Designing a minibinder against a hemerythrin-like domain

How do you cover a helical surface where greasy side chains sit right beside charged ones? Burying nonpolar surface usually pays, but taking water from a polar group costs energy unless it finds a new partner. That is the problem posed by this hemerythrin-like domain-containing protein from unclassified Comamonadaceae. All structures and outcomes here are computed, with no measured affinity behind them.

The target sequence: MSFQWMDDYASGNAVLDTAKKSLFELSEKLEATDDWIALRHVILALYKEMKALFEIEEAWMREAKYAARDVHCQQHADFLERLADRSTDVGKGHMNKKAILKVMTEWAQNHVPGEDAALTRVVQPQS

The starting binder, 83 residues long: NDDNSPEGKKKRIKEAEKEFKKKIKKAGNKLEAFVVVFEELDVMEEIVGGNYKVLKKFEKAAYKVFDKAVKAIKKAKKEAKKQ

This is the structural model for those sequences.
């Protein structure tokens, strides 16, 4: 399973954590989807949900005056651009679903436990 | 009179293509243009159903328009930087 949610990915922000879990589930659906028409629907949902997630996370970083905000936002912009580029490759008949999955894998396996965990450690609410 | 008749579908296709050309012109960056294309293909799918050959023709035409839009956006950004 390429997209297994781990409990230690949770930030404590329920809206953010729910959005991330949804994106993990969509990424698994992408992996399982071979039908060309259905694939396009999943890809559009992935893009829209990733964009919405990043907007939430970027707002959180801005409110917390997070020191690495600019770098983190640039990484978000890079993910979205790569996702769109690889998605247009698929639509042009270059069946590059693996490249779309690589973008999502890098987000899920590297960005979430790395950059997002670092954000959580700095801004996590006191319990 | 019937939206699903051959005449009704032809009218819906023309209207969808007109809206697509308007929306893609308004796209300010590649990501906005990408969304416009994918949404246009969803609209065409609703009109023509699962007709794979017809949908592939629309997809090819939509990506030609997308490529032109992306080139125009890049050119406009490059010219703005020279100012």

The binder presents its second and third helices to the target. Each step makes substitutions in the baseline, the best binder so far, and is compared with it.

Step 1. On this prediction, p.Val35Thr/p.Phe38Tyr/p.Lys56Ser would make binding weaker. In the baseline, Val35 rests on target Tyr47, Phe38 on target Arg40, Ile43, Leu44 and Ser87, and Lys56 on target Trp36. The variant has no reliable placement, so its contacts cannot be read and no single substitution can be blamed. The baseline stays.

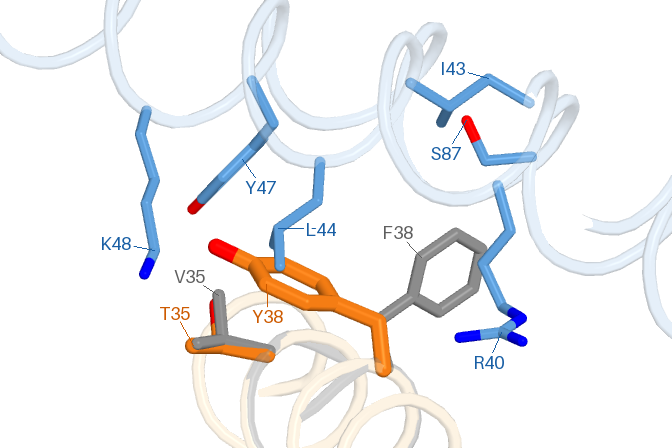
Substitutions p.Val35Thr/p.Phe38Tyr laid onto the earlier pose near target Arg40, Leu44, Tyr47 and Ser87, with old side chains gray, new ones orange and target residues blue. Here and below, any dashes link polar atoms that lie close in one sampled model; the text follows the consensus of the predictions, so the two can differ.

Step 2. The computed binding call for p.Phe38Gln/p.Glu39Pro/p.Tyr52Ile is a large loss. Again the docking is uncertain. The set removes the Phe38 ring, the Glu39 charge that pairs with target Lys48, and the Tyr52 ring beside target Trp36. Proline may also distort the second helix. Any of these could contribute, and none is kept.

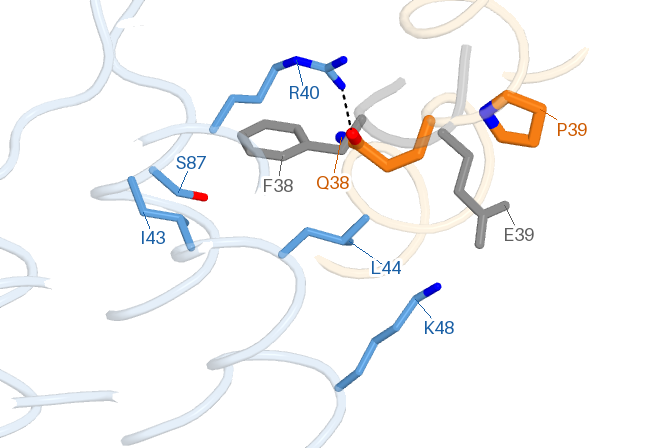
Substitutions p.Phe38Gln/p.Glu39Pro with target Arg40, Ile43, Leu44, Lys48 and Ser87.

Step 3. When p.Phe38Tyr/p.Asp42Ile/p.Lys56Arg enters the baseline, predicted binding improves greatly. Tyr38 preserves the ring's packing and adds a hydrogen bond to the backbone of target Ser87. Ile42 trades aspartate's polar links with target Arg40 and His41 for packing against His41 and Leu44. Arg56 leaves target Trp36 for the backbone of target Gly91, while binder Glu59 replaces Glu45 as a salt-bridge partner of Arg40. Covering more nonpolar surface while still satisfying that arginine plausibly helps, though the credit cannot be divided. All three carry forward.

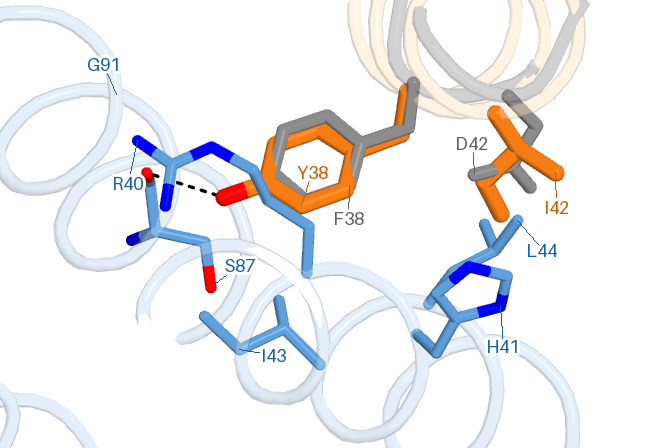
Substitutions p.Phe38Tyr/p.Asp42Ile with target Arg40, His41, Leu44 and Ser87.

Step 4. When you put p.Leu31Pro into the binder, modelled affinity falls. Leu31, early in the second helix, lies against target Leu80, whereas proline only grazes target Tyr47 and Ala84. Neighboring Lys30 also loses its salt bridges to target Glu81 and Asp85, suggesting that proline's rigid backbone disturbs this end of the helix. Leucine stays.

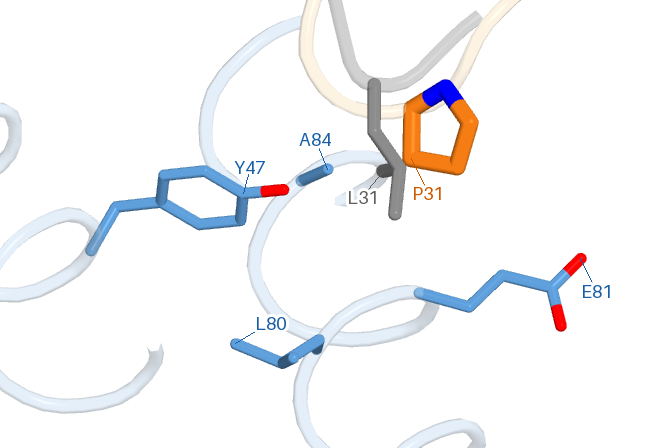
Substitution p.Leu31Pro with target Tyr47, Leu80, Glu81 and Ala84.

Step 5. The prediction is that p.Ile42Gln would weaken binding. Glutamine still meets target His41 but gives up target Leu44. This lone change suggests that nonpolar cover over that leucine is worth having, and Ile42 is retained.

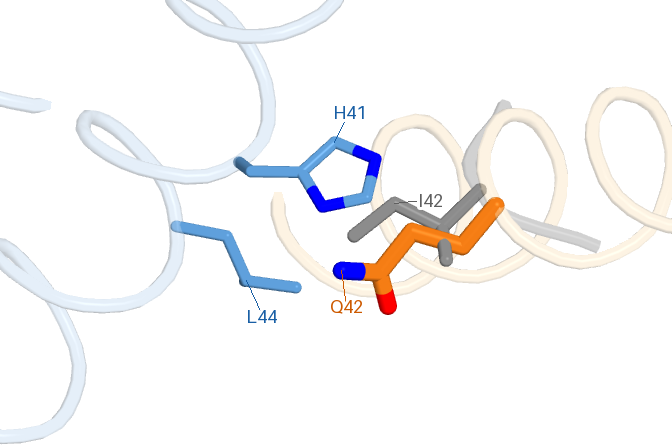
Substitution p.Ile42Gln with target His41 and Leu44.

Step 6. For p.Phe34Thr, the predicted call is a loss. The second-helix ring that spans target Tyr47, Ala84 and Ser87 gives way to a hydrogen bond with target Thr88, and binder Lys30 lets go of target Glu81. Threonine branches close to the backbone and suits helices poorly, which may matter more than the missing ring. Phe34 remains.

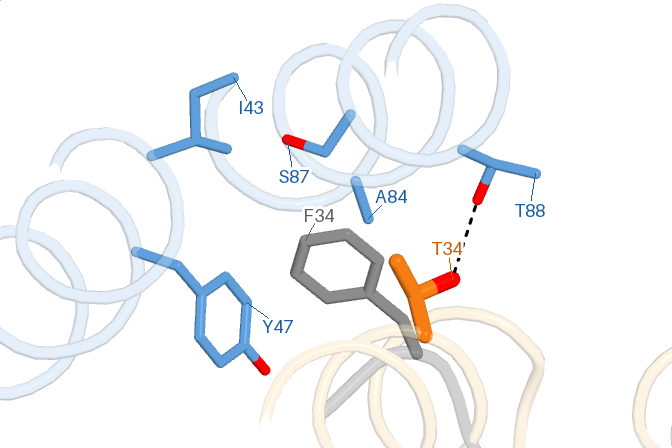
Substitution p.Phe34Thr with target Tyr47, Ala84, Ser87 and Thr88.

Step 7. With p.Leu31Asn in the baseline, computed binding improves. The leucine's contact with target Leu80 is replaced by a hydrogen bond to target Tyr47 and packing against Tyr47 and Ala84. A compact amide seems well matched to the tyrosine's polar tip. Elsewhere, binder Phe34 reaches target Ile43, Tyr52 hydrogen-bonds to target Asp35, and Arg56 settles on target Trp36. Asn31 joins the baseline.

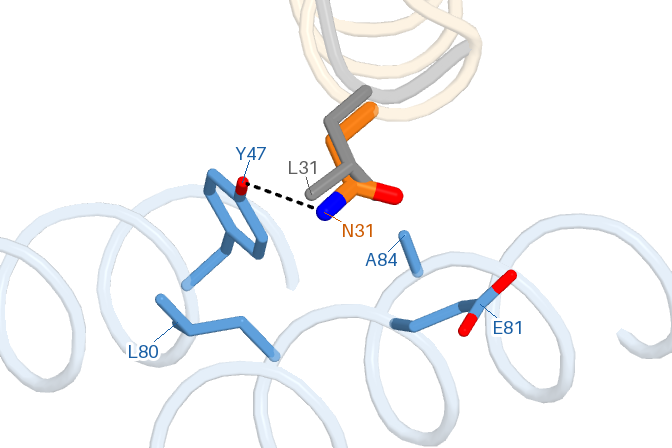
Substitution p.Leu31Asn with target Tyr47, Leu80 and Ala84.

Step 8. Put p.Leu41Trp/p.Glu79Lys into the binder and expected affinity rises. Leu41 hardly reaches target Arg40, but the broad indole extends from the second helix to target Trp36, Ile37 and Arg40. The new Phe34 and Tyr52 contacts from step 7 disappear. Position 79, in the third helix, makes no lasting target contact with either residue. Tryptophan is thus the likelier contributor, although the charge reversal is never tested separately. Both are kept.

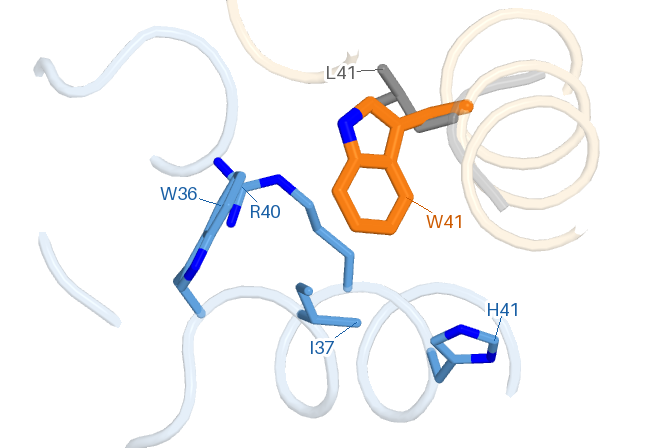
Substitution p.Leu41Trp with target Trp36, Ile37 and Arg40.

Step 9. On this prediction, p.Leu55Met would leave binding about the same. Either side chain reaches from the third helix to target Trp36, so they appear to do the same hydrophobic job. Binder Glu45 loses its hydrogen bond to target His41 at no evident cost. Leu55 stays.

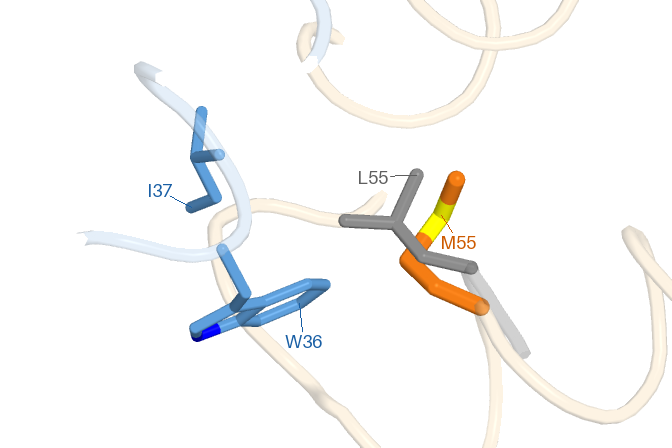
Substitution p.Leu55Met with target Trp36 and Ile37.

Step 10. The modelled call for p.Phe34Ala is essentially no change. Alanine gives up the ring's packing on target Tyr47, Ala84 and Ser87, and merely brushes Ala84 and Thr88. The contacts do not explain this tolerance. It fits the idea that threonine's trouble is its shape or polarity, though the baseline has changed since step 6. Phe34 is retained.

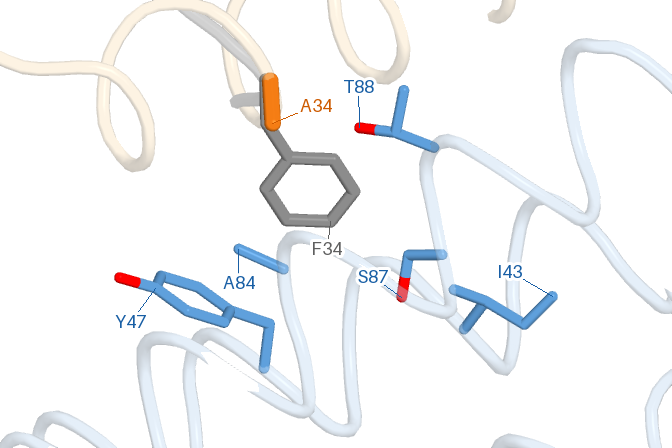
Substitution p.Phe34Ala with target Tyr47, Ala84, Ser87 and Thr88.

Step 11. When p.Tyr38Asp/p.Tyr63Asp is introduced, predicted binding declines sharply. Asp38 forms salt bridges with target Arg40 and Arg86 and still touches Leu44, but loses Ile43 and Ser87. Asp63, in the third helix, also pairs with Arg86, abandoning tyrosine's seat on target Thr88, Gly91 and Lys92. Binder Lys30 loses its salt bridges too. The new charge pairs apparently cannot repay the lost aromatic packing, though the two positions' shares are unknown. Both tyrosines stay.

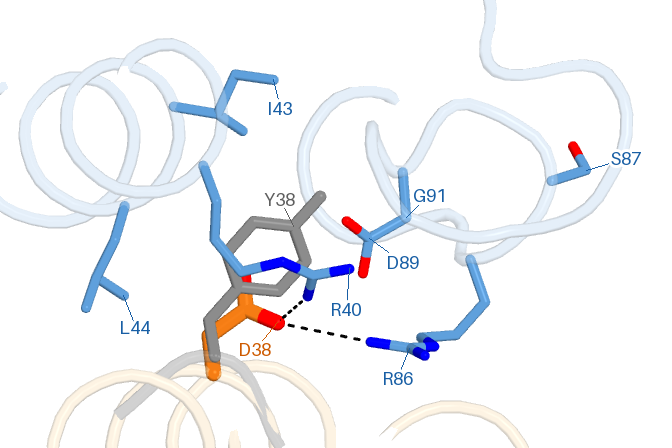
Substitution p.Tyr38Asp with target Arg40, Ile43, Leu44, Arg86 and Ser87.

Step 12. When you put p.Asn31Tyr/p.Asp67Glu into the binder, computed affinity drops. Tyr31 lies against target Glu81 and Ala84 without asparagine's hydrogen bond to target Tyr47. Glu67, in the third helix, preserves the salt bridge to target Lys92. That makes position 31 the likelier cause, without proving it. Neither is adopted.

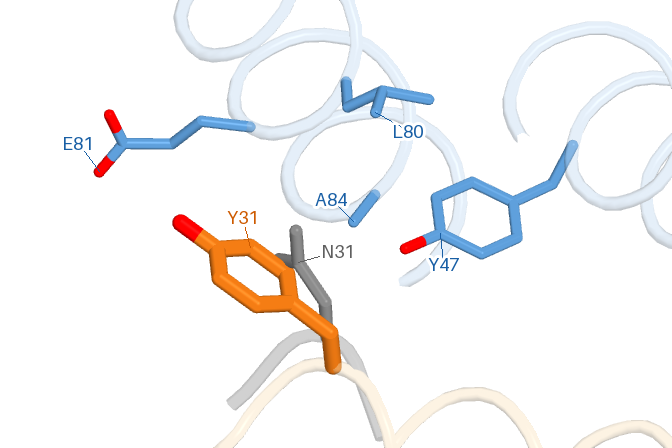
Substitution p.Asn31Tyr with target Tyr47, Glu81 and Ala84.

Step 13. By prediction, p.Tyr52Phe would make little difference to binding. Both third-helix rings rest against target Trp36, so the hydroxyl looks dispensable in this baseline. Tyr52 remains.

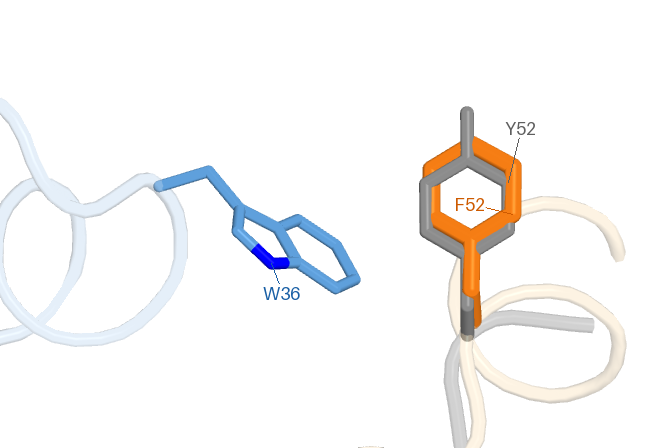
Substitution p.Tyr52Phe with target Trp36.

Step 14. For p.Glu39Val, the computed call is no real change. Valine keeps glutamate's contact with target Leu44 but loses both packing and the salt bridge with target Lys48. That charge pair may be worth little because water competes for both partners. The baseline is unchanged.

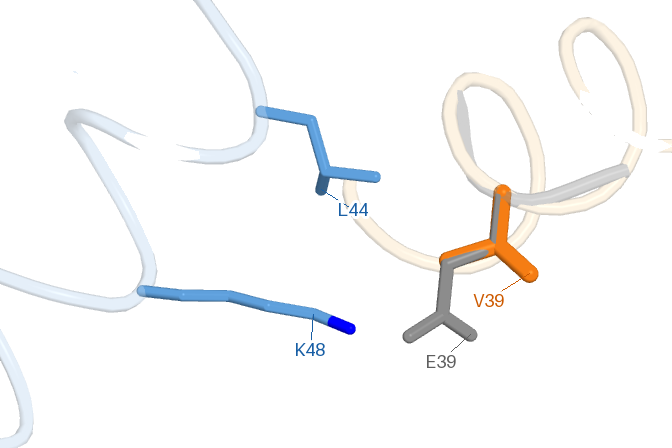
Substitution p.Glu39Val with target Leu44 and Lys48.

Step 15. With p.Glu39Asn introduced, modelled binding holds about steady. Asparagine likewise touches target Leu44 and drops Lys48. Since acidic, nonpolar and neutral polar residues fare alike, this position seems forgiving. Glu39 stays.

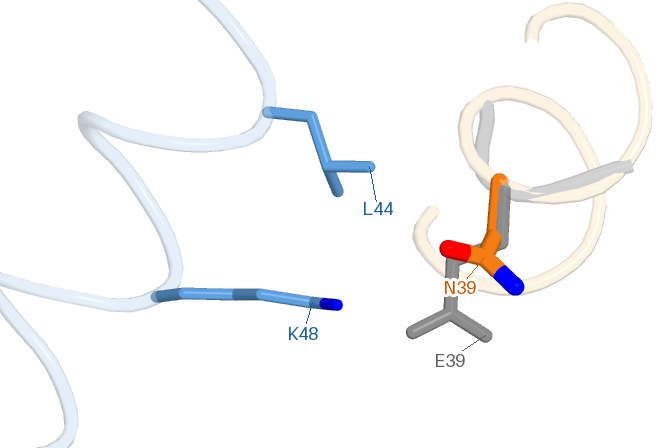
Substitution p.Glu39Asn with target Leu44 and Lys48.

Step 16. Put p.Phe34Tyr/p.Glu39Ala into the binder and predicted affinity falls steeply. Tyr34 keeps the ring's contacts and adds a hydrogen bond to target Ser87. Ala39 loses target Lys48 and scarcely reaches Leu44. The contacts alone do not explain so large a drop. Lys48 is already known to be dispensable in these models, so a poorly accommodated hydroxyl or thinner cover over Leu44 could be responsible. Neither substitution is kept.

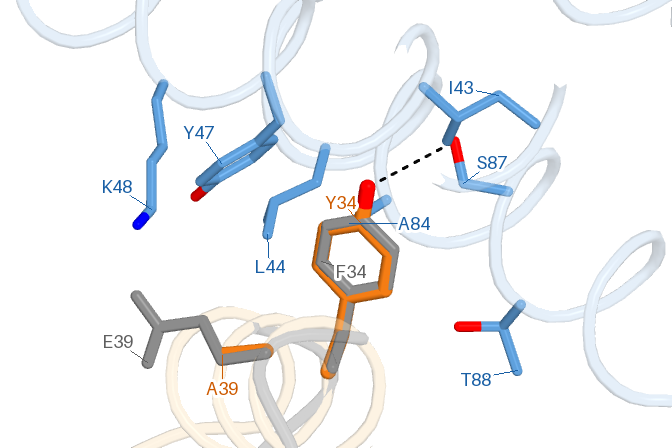
Substitutions p.Phe34Tyr/p.Glu39Ala with target Leu44, Tyr47, Lys48, Ala84 and Ser87.

The best design comes from step 8 and carries p.Leu31Asn/p.Phe38Tyr/p.Leu41Trp/p.Asp42Ile/p.Lys56Arg/p.Glu79Lys. Its interface is confidently modelled, and it is predicted to bind far better than the start.

The final sequence: NDDNSPEGKKKRIKEAEKEFKKKIKKAGNKNEAFVVVYEEWIVMEEIVGGNYKVLRKFEKAAYKVFDKAVKAIKKAKKKAKKQ

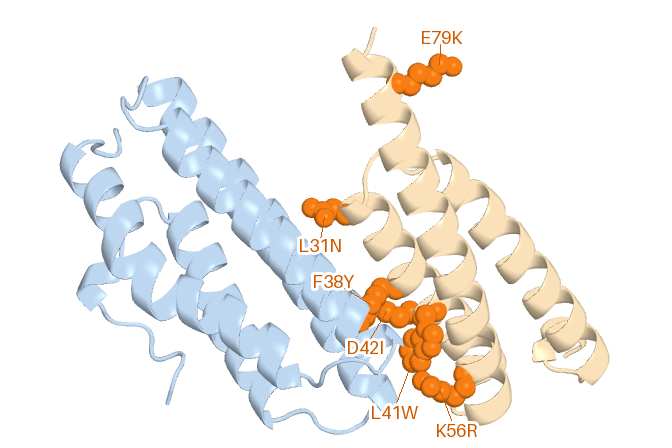
The final complex, with the target pale blue, the binder pale orange and side chains that differ from the start as orange spheres.

So what does this target want? The predictions favor a second helix with aromatic and hydrophobic side chains over target Trp36 to Leu44: tyrosine at binder position 38, tryptophan at 41 and isoleucine at 42. Only the last is supported by a single substitution. At binder position 31, they favor a small amide that hydrogen-bonds to target Tyr47.

On the third helix, the favored design has an aromatic ring at 52 and leucine or methionine at 55 against target Trp36, plus Tyr63 over target Thr88, Gly91 and Lys92. Binder Lys30 pairs with target Glu81 and Asp85, Glu59 with Arg40, and Asp67 with Lys92, though none of these salt bridges is tested alone.

Binder position 39 tolerates glutamate, valine or asparagine, and 34 tolerates phenylalanine or alanine. The predictions argue against proline at 31, threonine at 34, glutamine at 42, aspartates in place of Tyr38 and Tyr63 together, and Tyr34 combined with Ala39. An extra hydrogen bond or salt bridge is not enough by itself to improve predicted binding.